Client: The target is an HxlR family transcriptional regulator from the Terrabacteria group.

Target sequence: MDVIGGRWRSVILSRLKEGVCRYGELRRRTPGISEKMLSQRLRELERDGLITRRDQGTVPPHVEYELTEEGRSLAPVLQALYDWGVGRAARTGTAIGS

Starting minibinder: DDDERRRIAVSLLKKLSKKSLKKLYEILEDYRDEFIYDATKNDDDDDVDFLVSRILIIDRVIRIIRFMIDNGGDPVDFAELFDEDD

Structure prediction before any mutation:
Amino acid sequence: MDVIGGRWRSVILSRLKEGVCRYGELRRRTPGISEKMLSQRLRELERDGLITRRDQGTVPPHVEYELTEEGRSLAPVLQALYDWGVGRAARTGTAIGS
Amino acid sequence: DDDERRRIAVSLLKKLSKKSLKKLYEILEDYRDEFIYDATKNDDDDDVDFLVSRILIIDRVIRIIRFMIDNGGDPVDFAELFDEDD
């Protein structure tokens, strides 16, 4: 079971920390996520004020995503909290997938 | 290492402005609500146990952040809030 909705948010933020990304680049850099899920997570991050979506209005479409100032501040915090939560589950002996 | 990961998270939380702490609080509440909803819809006992463990961790972090928002983010005793486990 894929129970980690926060995983995809953390992964997306991590990729955008490296720089501005187009939608296709994000999809390639987040293997295993469906296009529906990626689109949903991007809308959530934009609604939360963590990323900005920029549509350049070109043909073919050129939509870019980048961290907002708030996103740059919160992305490492969310990653650190996620890493701590994963480590805690492993420390308590909870086996994922066993 | 869990202690190192915890120290990093605490250090980063202490650097956030009150505005950023409030935003993070809202985001984590949404994540917790998603996990709760998923747990109520899940028939698999092993998956439910995993979801519950995540809910408890997120809920603990949410309480710490709310405490920081309410108290200006500077009590020496934050370590007790992060370290209390049964």

Consultant: Every structure and binding change here is a computational prediction, not an observation.

Client: With R54->M in the binder, is binding tightened or loosened?

Consultant: Tightened greatly, the prediction says. On helix 3, R54 only grazes target V86, whereas M54 packs against target L81 and Y82. That hydrophobic patch probably suits a flexible nonpolar chain better than a charge. The binder also shifts, gaining a hydrogen bond from its D2 to target W84 while losing some helix 1 packing. This becomes the running best.

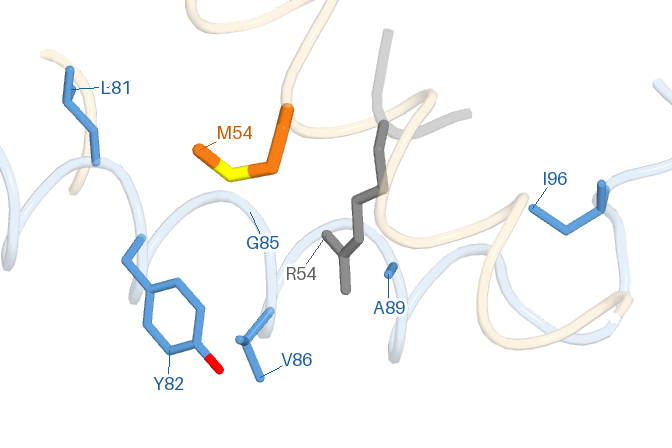
R54->M near target L81, Y82 and V86, with the old side chain gray, the new one orange and target residues blue. Dashes in these pictures mark polar contacts in a single prediction; the text goes by what most predictions agree on, which may be fewer bonds.

Client: How would F35->K, F50->L and I57->T change engagement with the target?

Consultant: They sharply weaken predicted engagement. Binder position 35 leaves target G6, position 50 leaves target I4, Y82, G85 and V86, and position 57 trades target R88 for G85 as the binder shifts. Lost aromatic packing is a plausible cause, though no single mutation can be blamed.

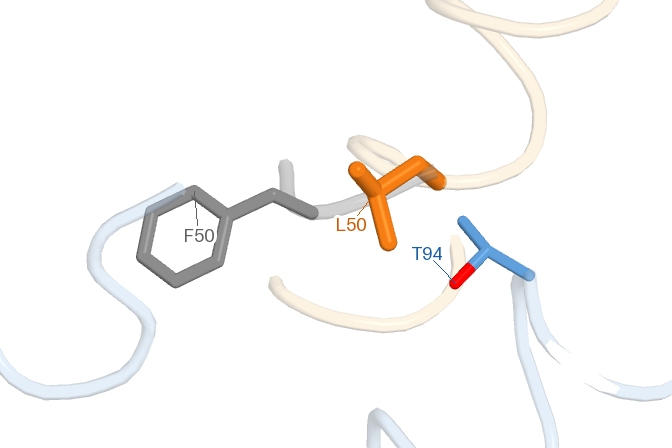
F50->L near target T94, with the old binder laid onto the new pose.

Client: If the running best acquires L51->A, F78->Y and E80->K, which way does binding move?

Consultant: Probably nowhere; the prediction stays flat. Binder L51 only brushes target I4, so alanine gives up little. Positions 78 and 80, on binder helix 4, make no lasting target contact before or after. The mutations are not kept.

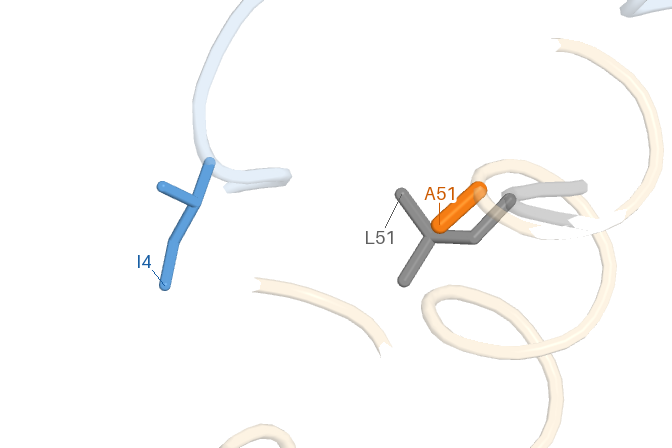
L51->A beside target I4.

Client: Are K19->E, K23->R and R60->E likely to make the binder stickier?

Consultant: No, predicted binding is about unchanged, so they are set aside. Binder R23 still rests on target E70 but lacks the lysine's hydrogen bond to the backbone of target D48. The charge reversals are peripheral: position 19 has no stable contact, and position 60 skims target W84 either way.

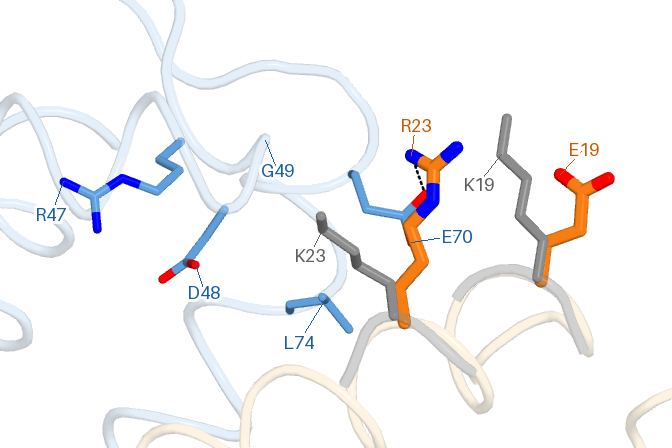
K23->R and K19->E, with target D48, E70 and L74.

Client: Is the version with I27->V, D47->N and R60->Y a better binder than the running best?

Consultant: No, they are computed to be on par, and the running best stands. Binder V27 keeps target D48 but loses L50, binder N47 still meets target I4, and Y60 settles against target W84. A loss and a gain may cancel.

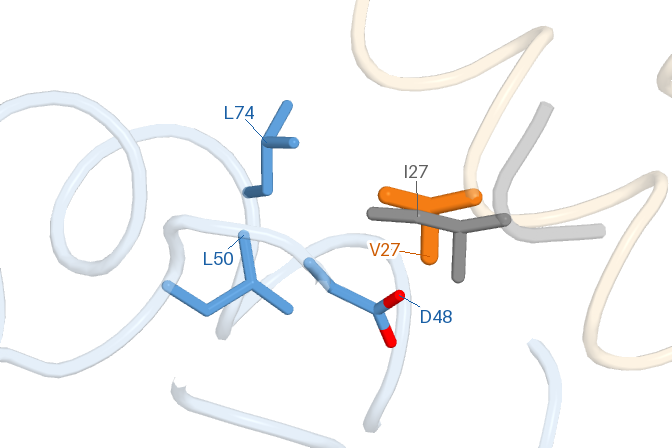
I27->V beside target D48, L50 and L74.

Client: Would dropping L16->R from the panel mean missing a better binder?

Consultant: No, drop it; predicted binding declines. L16, in a binder loop, lies against target S73 and L74. Arginine hydrogen-bonds to S73 but gives up the packing, and binder E34 loses its salt bridge to target R41. The new polar bonds apparently do not repay those losses.

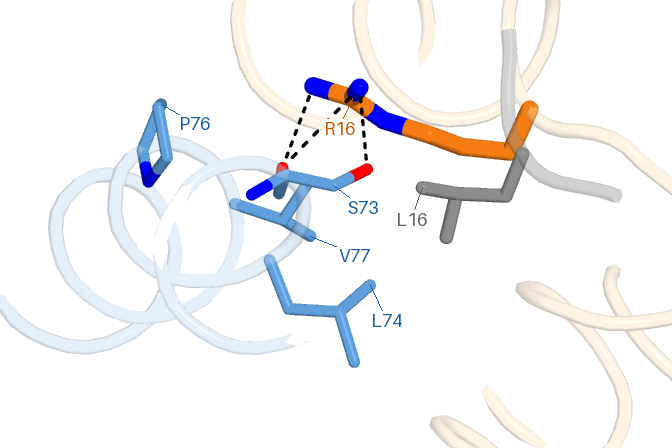
L16->R beside target S73 and L74.

Client: With R5->V, K23->H and L28->W, is binding tightened or loosened?

Consultant: Loosened severely, going by the prediction. In the running best, R5 touches target W84, K23 engages target D48 and E70, and L28 meets target L81. The mutant cannot be placed reliably, so its contacts offer no explanation. Crowding by tryptophan is only a guess.

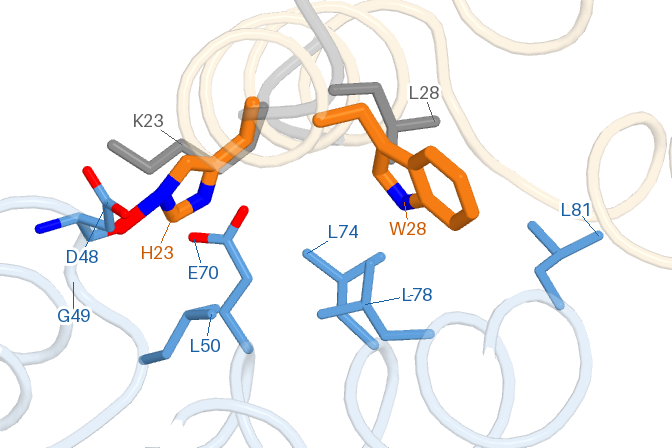
K23->H and L28->W, with target D48, E70 and L81.

Client: How would I27->A change engagement?

Consultant: It is predicted to weaken it greatly. From helix 2, I27 packs against target D48 and L50, while alanine scarcely reaches D48. Several binder contacts elsewhere go too, including the hydrogen bond from S20 to target E70. This lone mutation suggests that nonpolar bulk here helps seat the helix.

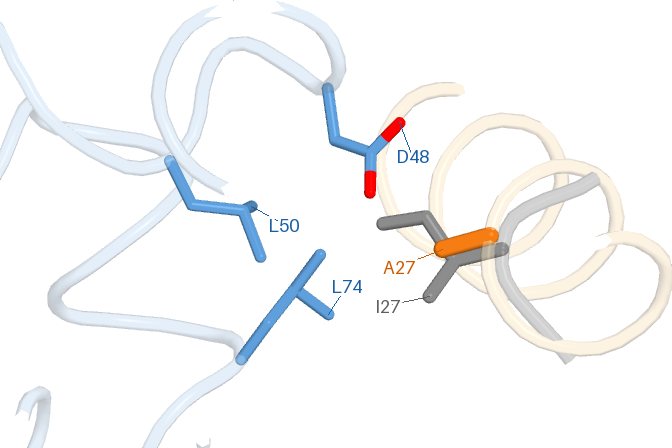
I27->A beside target D48 and L50.

Client: Suppose the running best acquires R6->K, Y31->R and F50->L. Where does binding go?

Consultant: It is expected to stay level, so nothing carries forward. Binder K6 keeps target W84. Binder R31 forms a salt bridge with target D48 but sits near the like charge of target R9. This time binder L50 packs against target I4, V86 and A89, so leucine seems tolerable when it stays engaged.

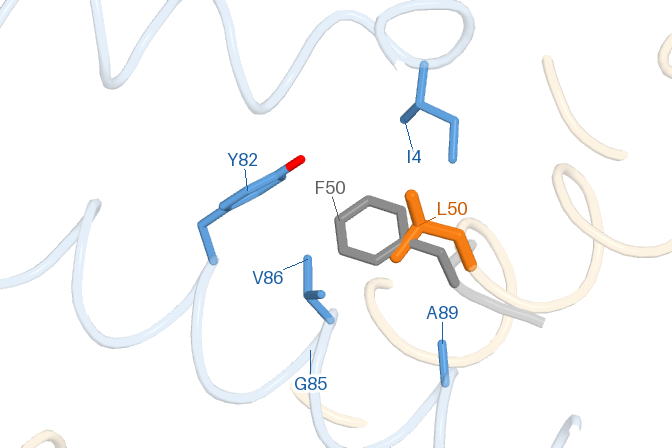
F50->L among target I4, Y82, V86 and A89.

Client: Are L12->S, Y31->E and D47->W likely to make it stickier?

Consultant: No, less sticky, as modelled. Binder S12 still touches target V77, E31 largely gives up the tyrosine's contact with target R9, and W47 meets target V3 instead of I4. Reduced nonpolar surface at positions 12 and 31 may be the cost, but this step cannot separate the three.

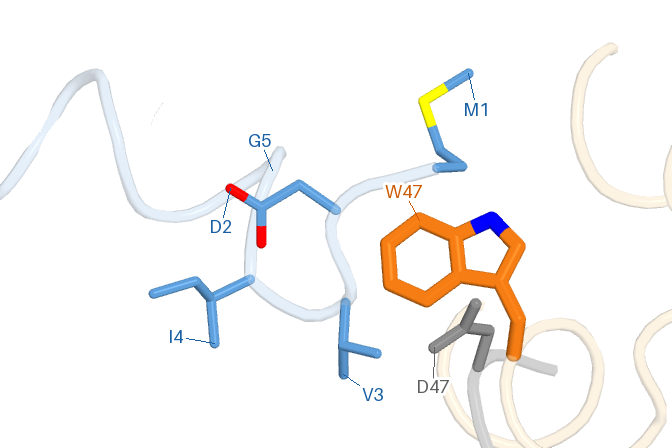
D47->W beside target V3 and I4.

Client: Does the S53->I version bind better than the running best?

Consultant: No, the predictions are on par, so serine stays. On helix 3, isoleucine replaces a hydrogen bond to the backbone of target A89 with packing on that residue, and keeps target G85 and R88. With other contacts both gained and lost, it looks like an even trade.

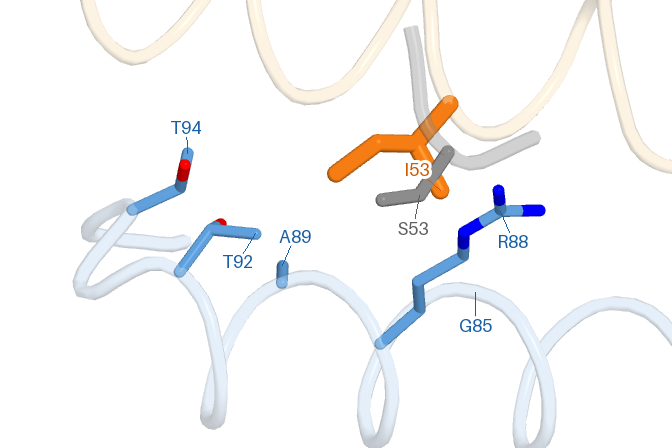
S53->I beside target G85, R88 and A89.

Client: If I drop L12->V, do I miss a better binder?

Consultant: No, computed binding falls. Both side chains reach target V77 from helix 1, but binder D2 loses its hydrogen bond to target W84, and binder L24 leaves target L78. The local contact does not explain the result; valine's shorter reach and poorer fit in helices might.

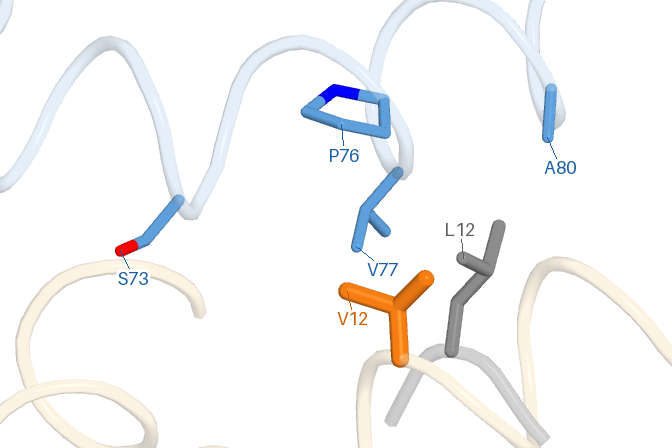
L12->V near target P76, V77 and A80.

Client: Do R5->Q, L12->M and D30->G tighten or loosen binding?

Consultant: They tighten it, by the look of the prediction, and all three join the running best. Binder M12 spans target P76, V77 and A80, where leucine meets only V77. G30 removes a negative charge near target D48, and Q5 keeps the contact with target W84. Broader packing and less repulsion could both contribute.

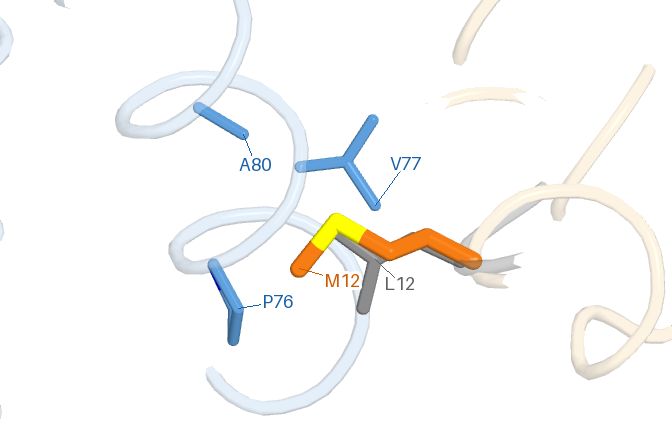
L12->M beside target P76, V77 and A80.

Client: What would I27->T do to engagement?

Consultant: It weakens modelled engagement drastically. Threonine only grazes target D48 and L50, against which isoleucine packs. It is branched like isoleucine, but smaller and polar. Since alanine also fares badly and valine is tolerated in combination, the site appears to want a sizeable hydrophobic side chain.

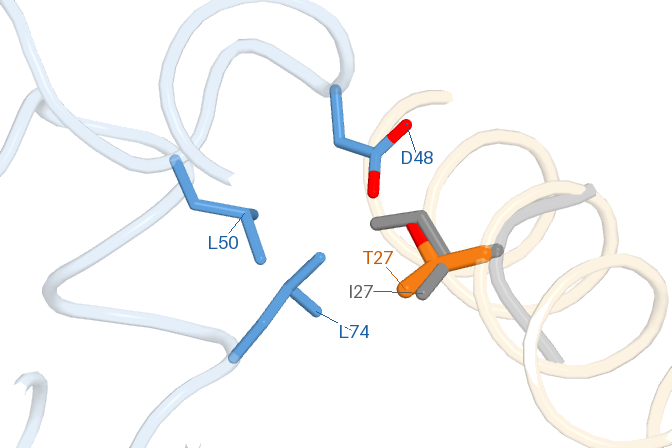
I27->T beside target D48 and L50.

Client: If the running best takes on Q5->W, M12->V and E34->W, which direction does binding move?

Consultant: Steeply downward, in the prediction. The mutations replace Q5 on target W84, M12 on its hydrophobic patch, and E34, which forms salt bridges with target R9 and R41. No trustworthy arrangement emerges, so the new contacts are unknown, although tryptophan cannot form those bridges.

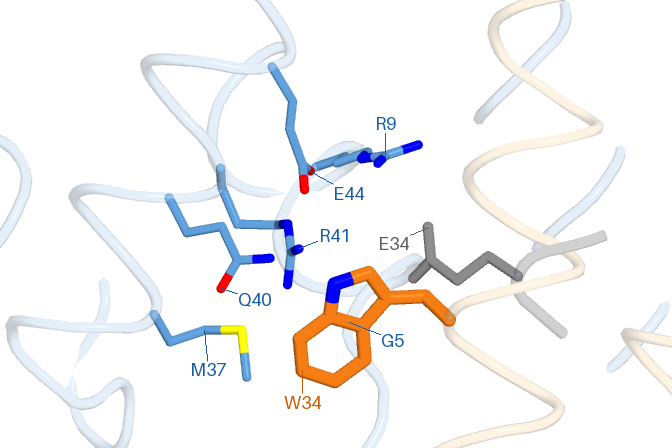
E34->W with target R9, R41 and E44.

Client: Should L13->F, S53->I and L56->V make the binder stickier?

Consultant: No, little change is expected, and they are left out. Binder F13 sits more fully on target V77, I53 adds target G85 but loses the hydrogen bond to A89, and V56 gives up a faint touch on target R88. Binder M54 also leaves target L81, perhaps offsetting the gains.

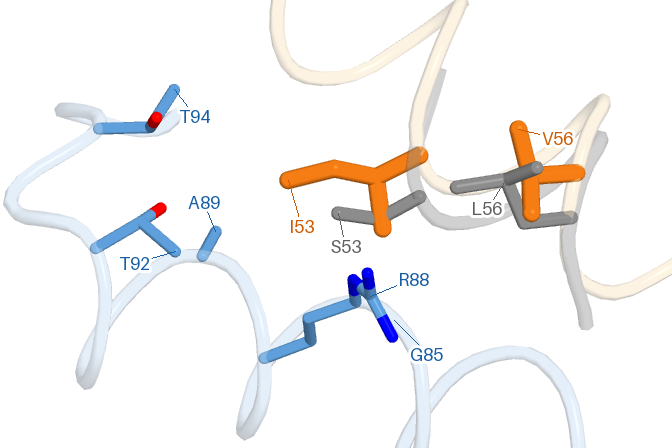
S53->I and L56->V, with target G85, R88 and A89.

Client: Is the version with L24->K, F50->W and V61->F better than the running best?

Consultant: No, it is predicted to be a far poorer binder. Beforehand, L24 rests on target L74 and L78, F50 lies between target I4 and the helix carrying Y82, and V61 meets target L81. The mutant has no dependable placement, so buried charge and oversized rings are only possible causes.

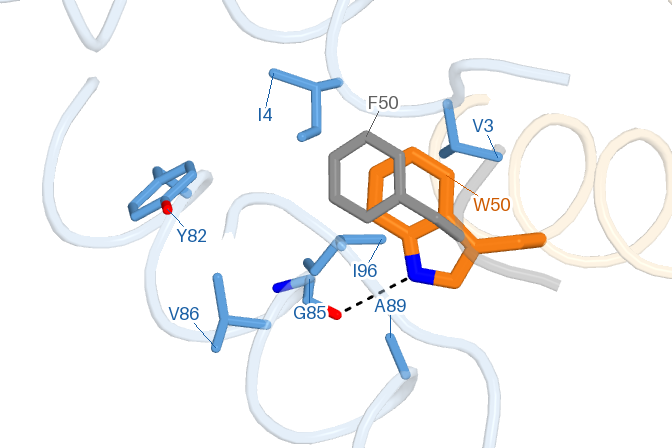
F50->W with target I4, Y82 and V86.

Client: Would leaving out M12->V, F50->M and S53->D cost me a better binder?

Consultant: No, predicted binding declines sharply. Binder V12 loses target A80, and M50 slides from target Y82, G85 and V86 toward V3 and I96. Binder D53 loses the hydrogen bond to target A89 and hardly reaches target R88, despite the opposite charge. The damage may be shared.

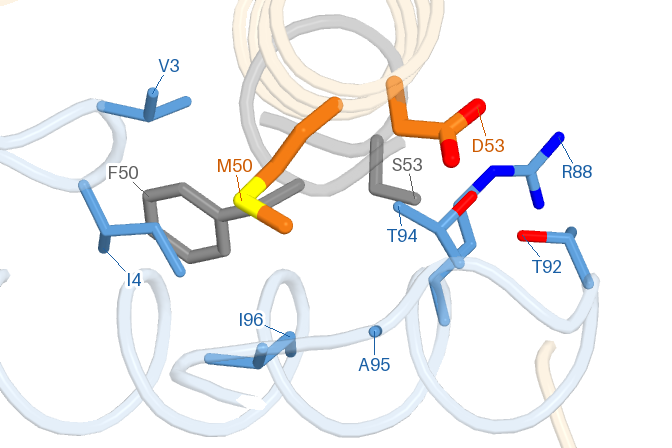
F50->M and S53->D, with target V3, I4, R88 and I96.

Client: With F35->Y, D49->L and S53->V, is binding tightened or loosened?

Consultant: Tightened, according to the prediction, and all three are kept. Binder F35 simply rests on target G6, whereas Y35 hydrogen-bonds to target R9 and the backbone of G5 and G6. Where D49 skims target A89, L49 packs against target T92. V53 gives up serine's hydrogen bond but covers target G85, R88 and A89. Both the tyrosine hydroxyl and the added nonpolar surface may help.

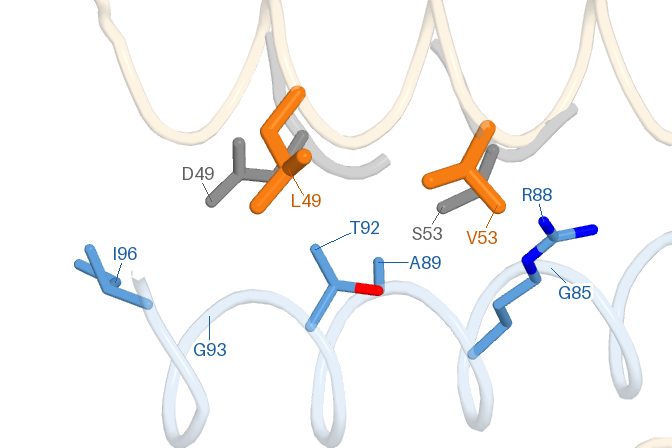
S53->V and D49->L, with target G85, R88, A89 and T92.

Client: Which design is best overall?

Consultant: The one carrying R5->Q, L12->M, D30->G, F35->Y, D49->L, S53->V and R54->M. It is predicted to bind far better than the start, with a confidently modelled interface.

Final sequence: DDDEQRRIAVSMLKKLSKKSLKKLYEILEGYRDEYIYDATKNDDDDDVLFLVVMILIIDRVIRIIRFMIDNGGDPVDFAELFDEDD

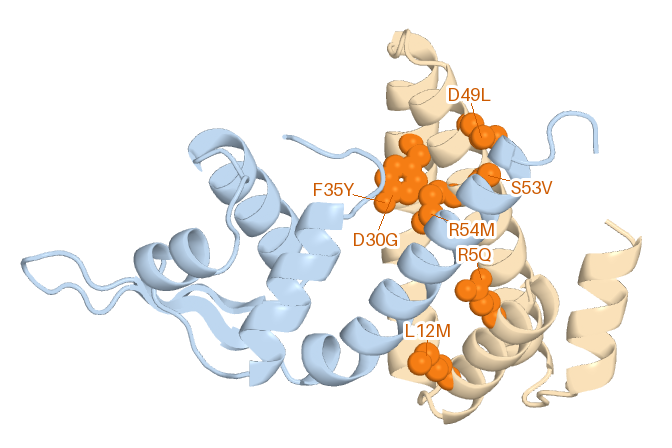
The final complex, with the target pale blue, the binder pale orange and side chains that differ from the start as orange spheres.

Client: What does this target want from a binder?

Consultant: The predictions favor well-fitted nonpolar side chains along the target's helical surface from S73 to T92 and beside its L50. Single mutations give the clearest support: methionine at binder 54 by target Y82, isoleucine at 27 on target D48 and L50, and leucine at 16 on target S73 and L74.

Combined steps suggest, less firmly, methionine at binder 12, a hydrogen-bonding tyrosine at 35, nonpolar residues at 49 and 53, and no acid at 30. The best design also retains binder L24, L28, F50 and V61 for packing, with Y31 and E34 engaging target R9.

The predictions disfavor arginine at binder 16 or 54, alanine or threonine at 27, and valine at 12. Combinations that put larger rings into already packed sites also fare badly, while changes at the fringe of the interface tend to achieve little.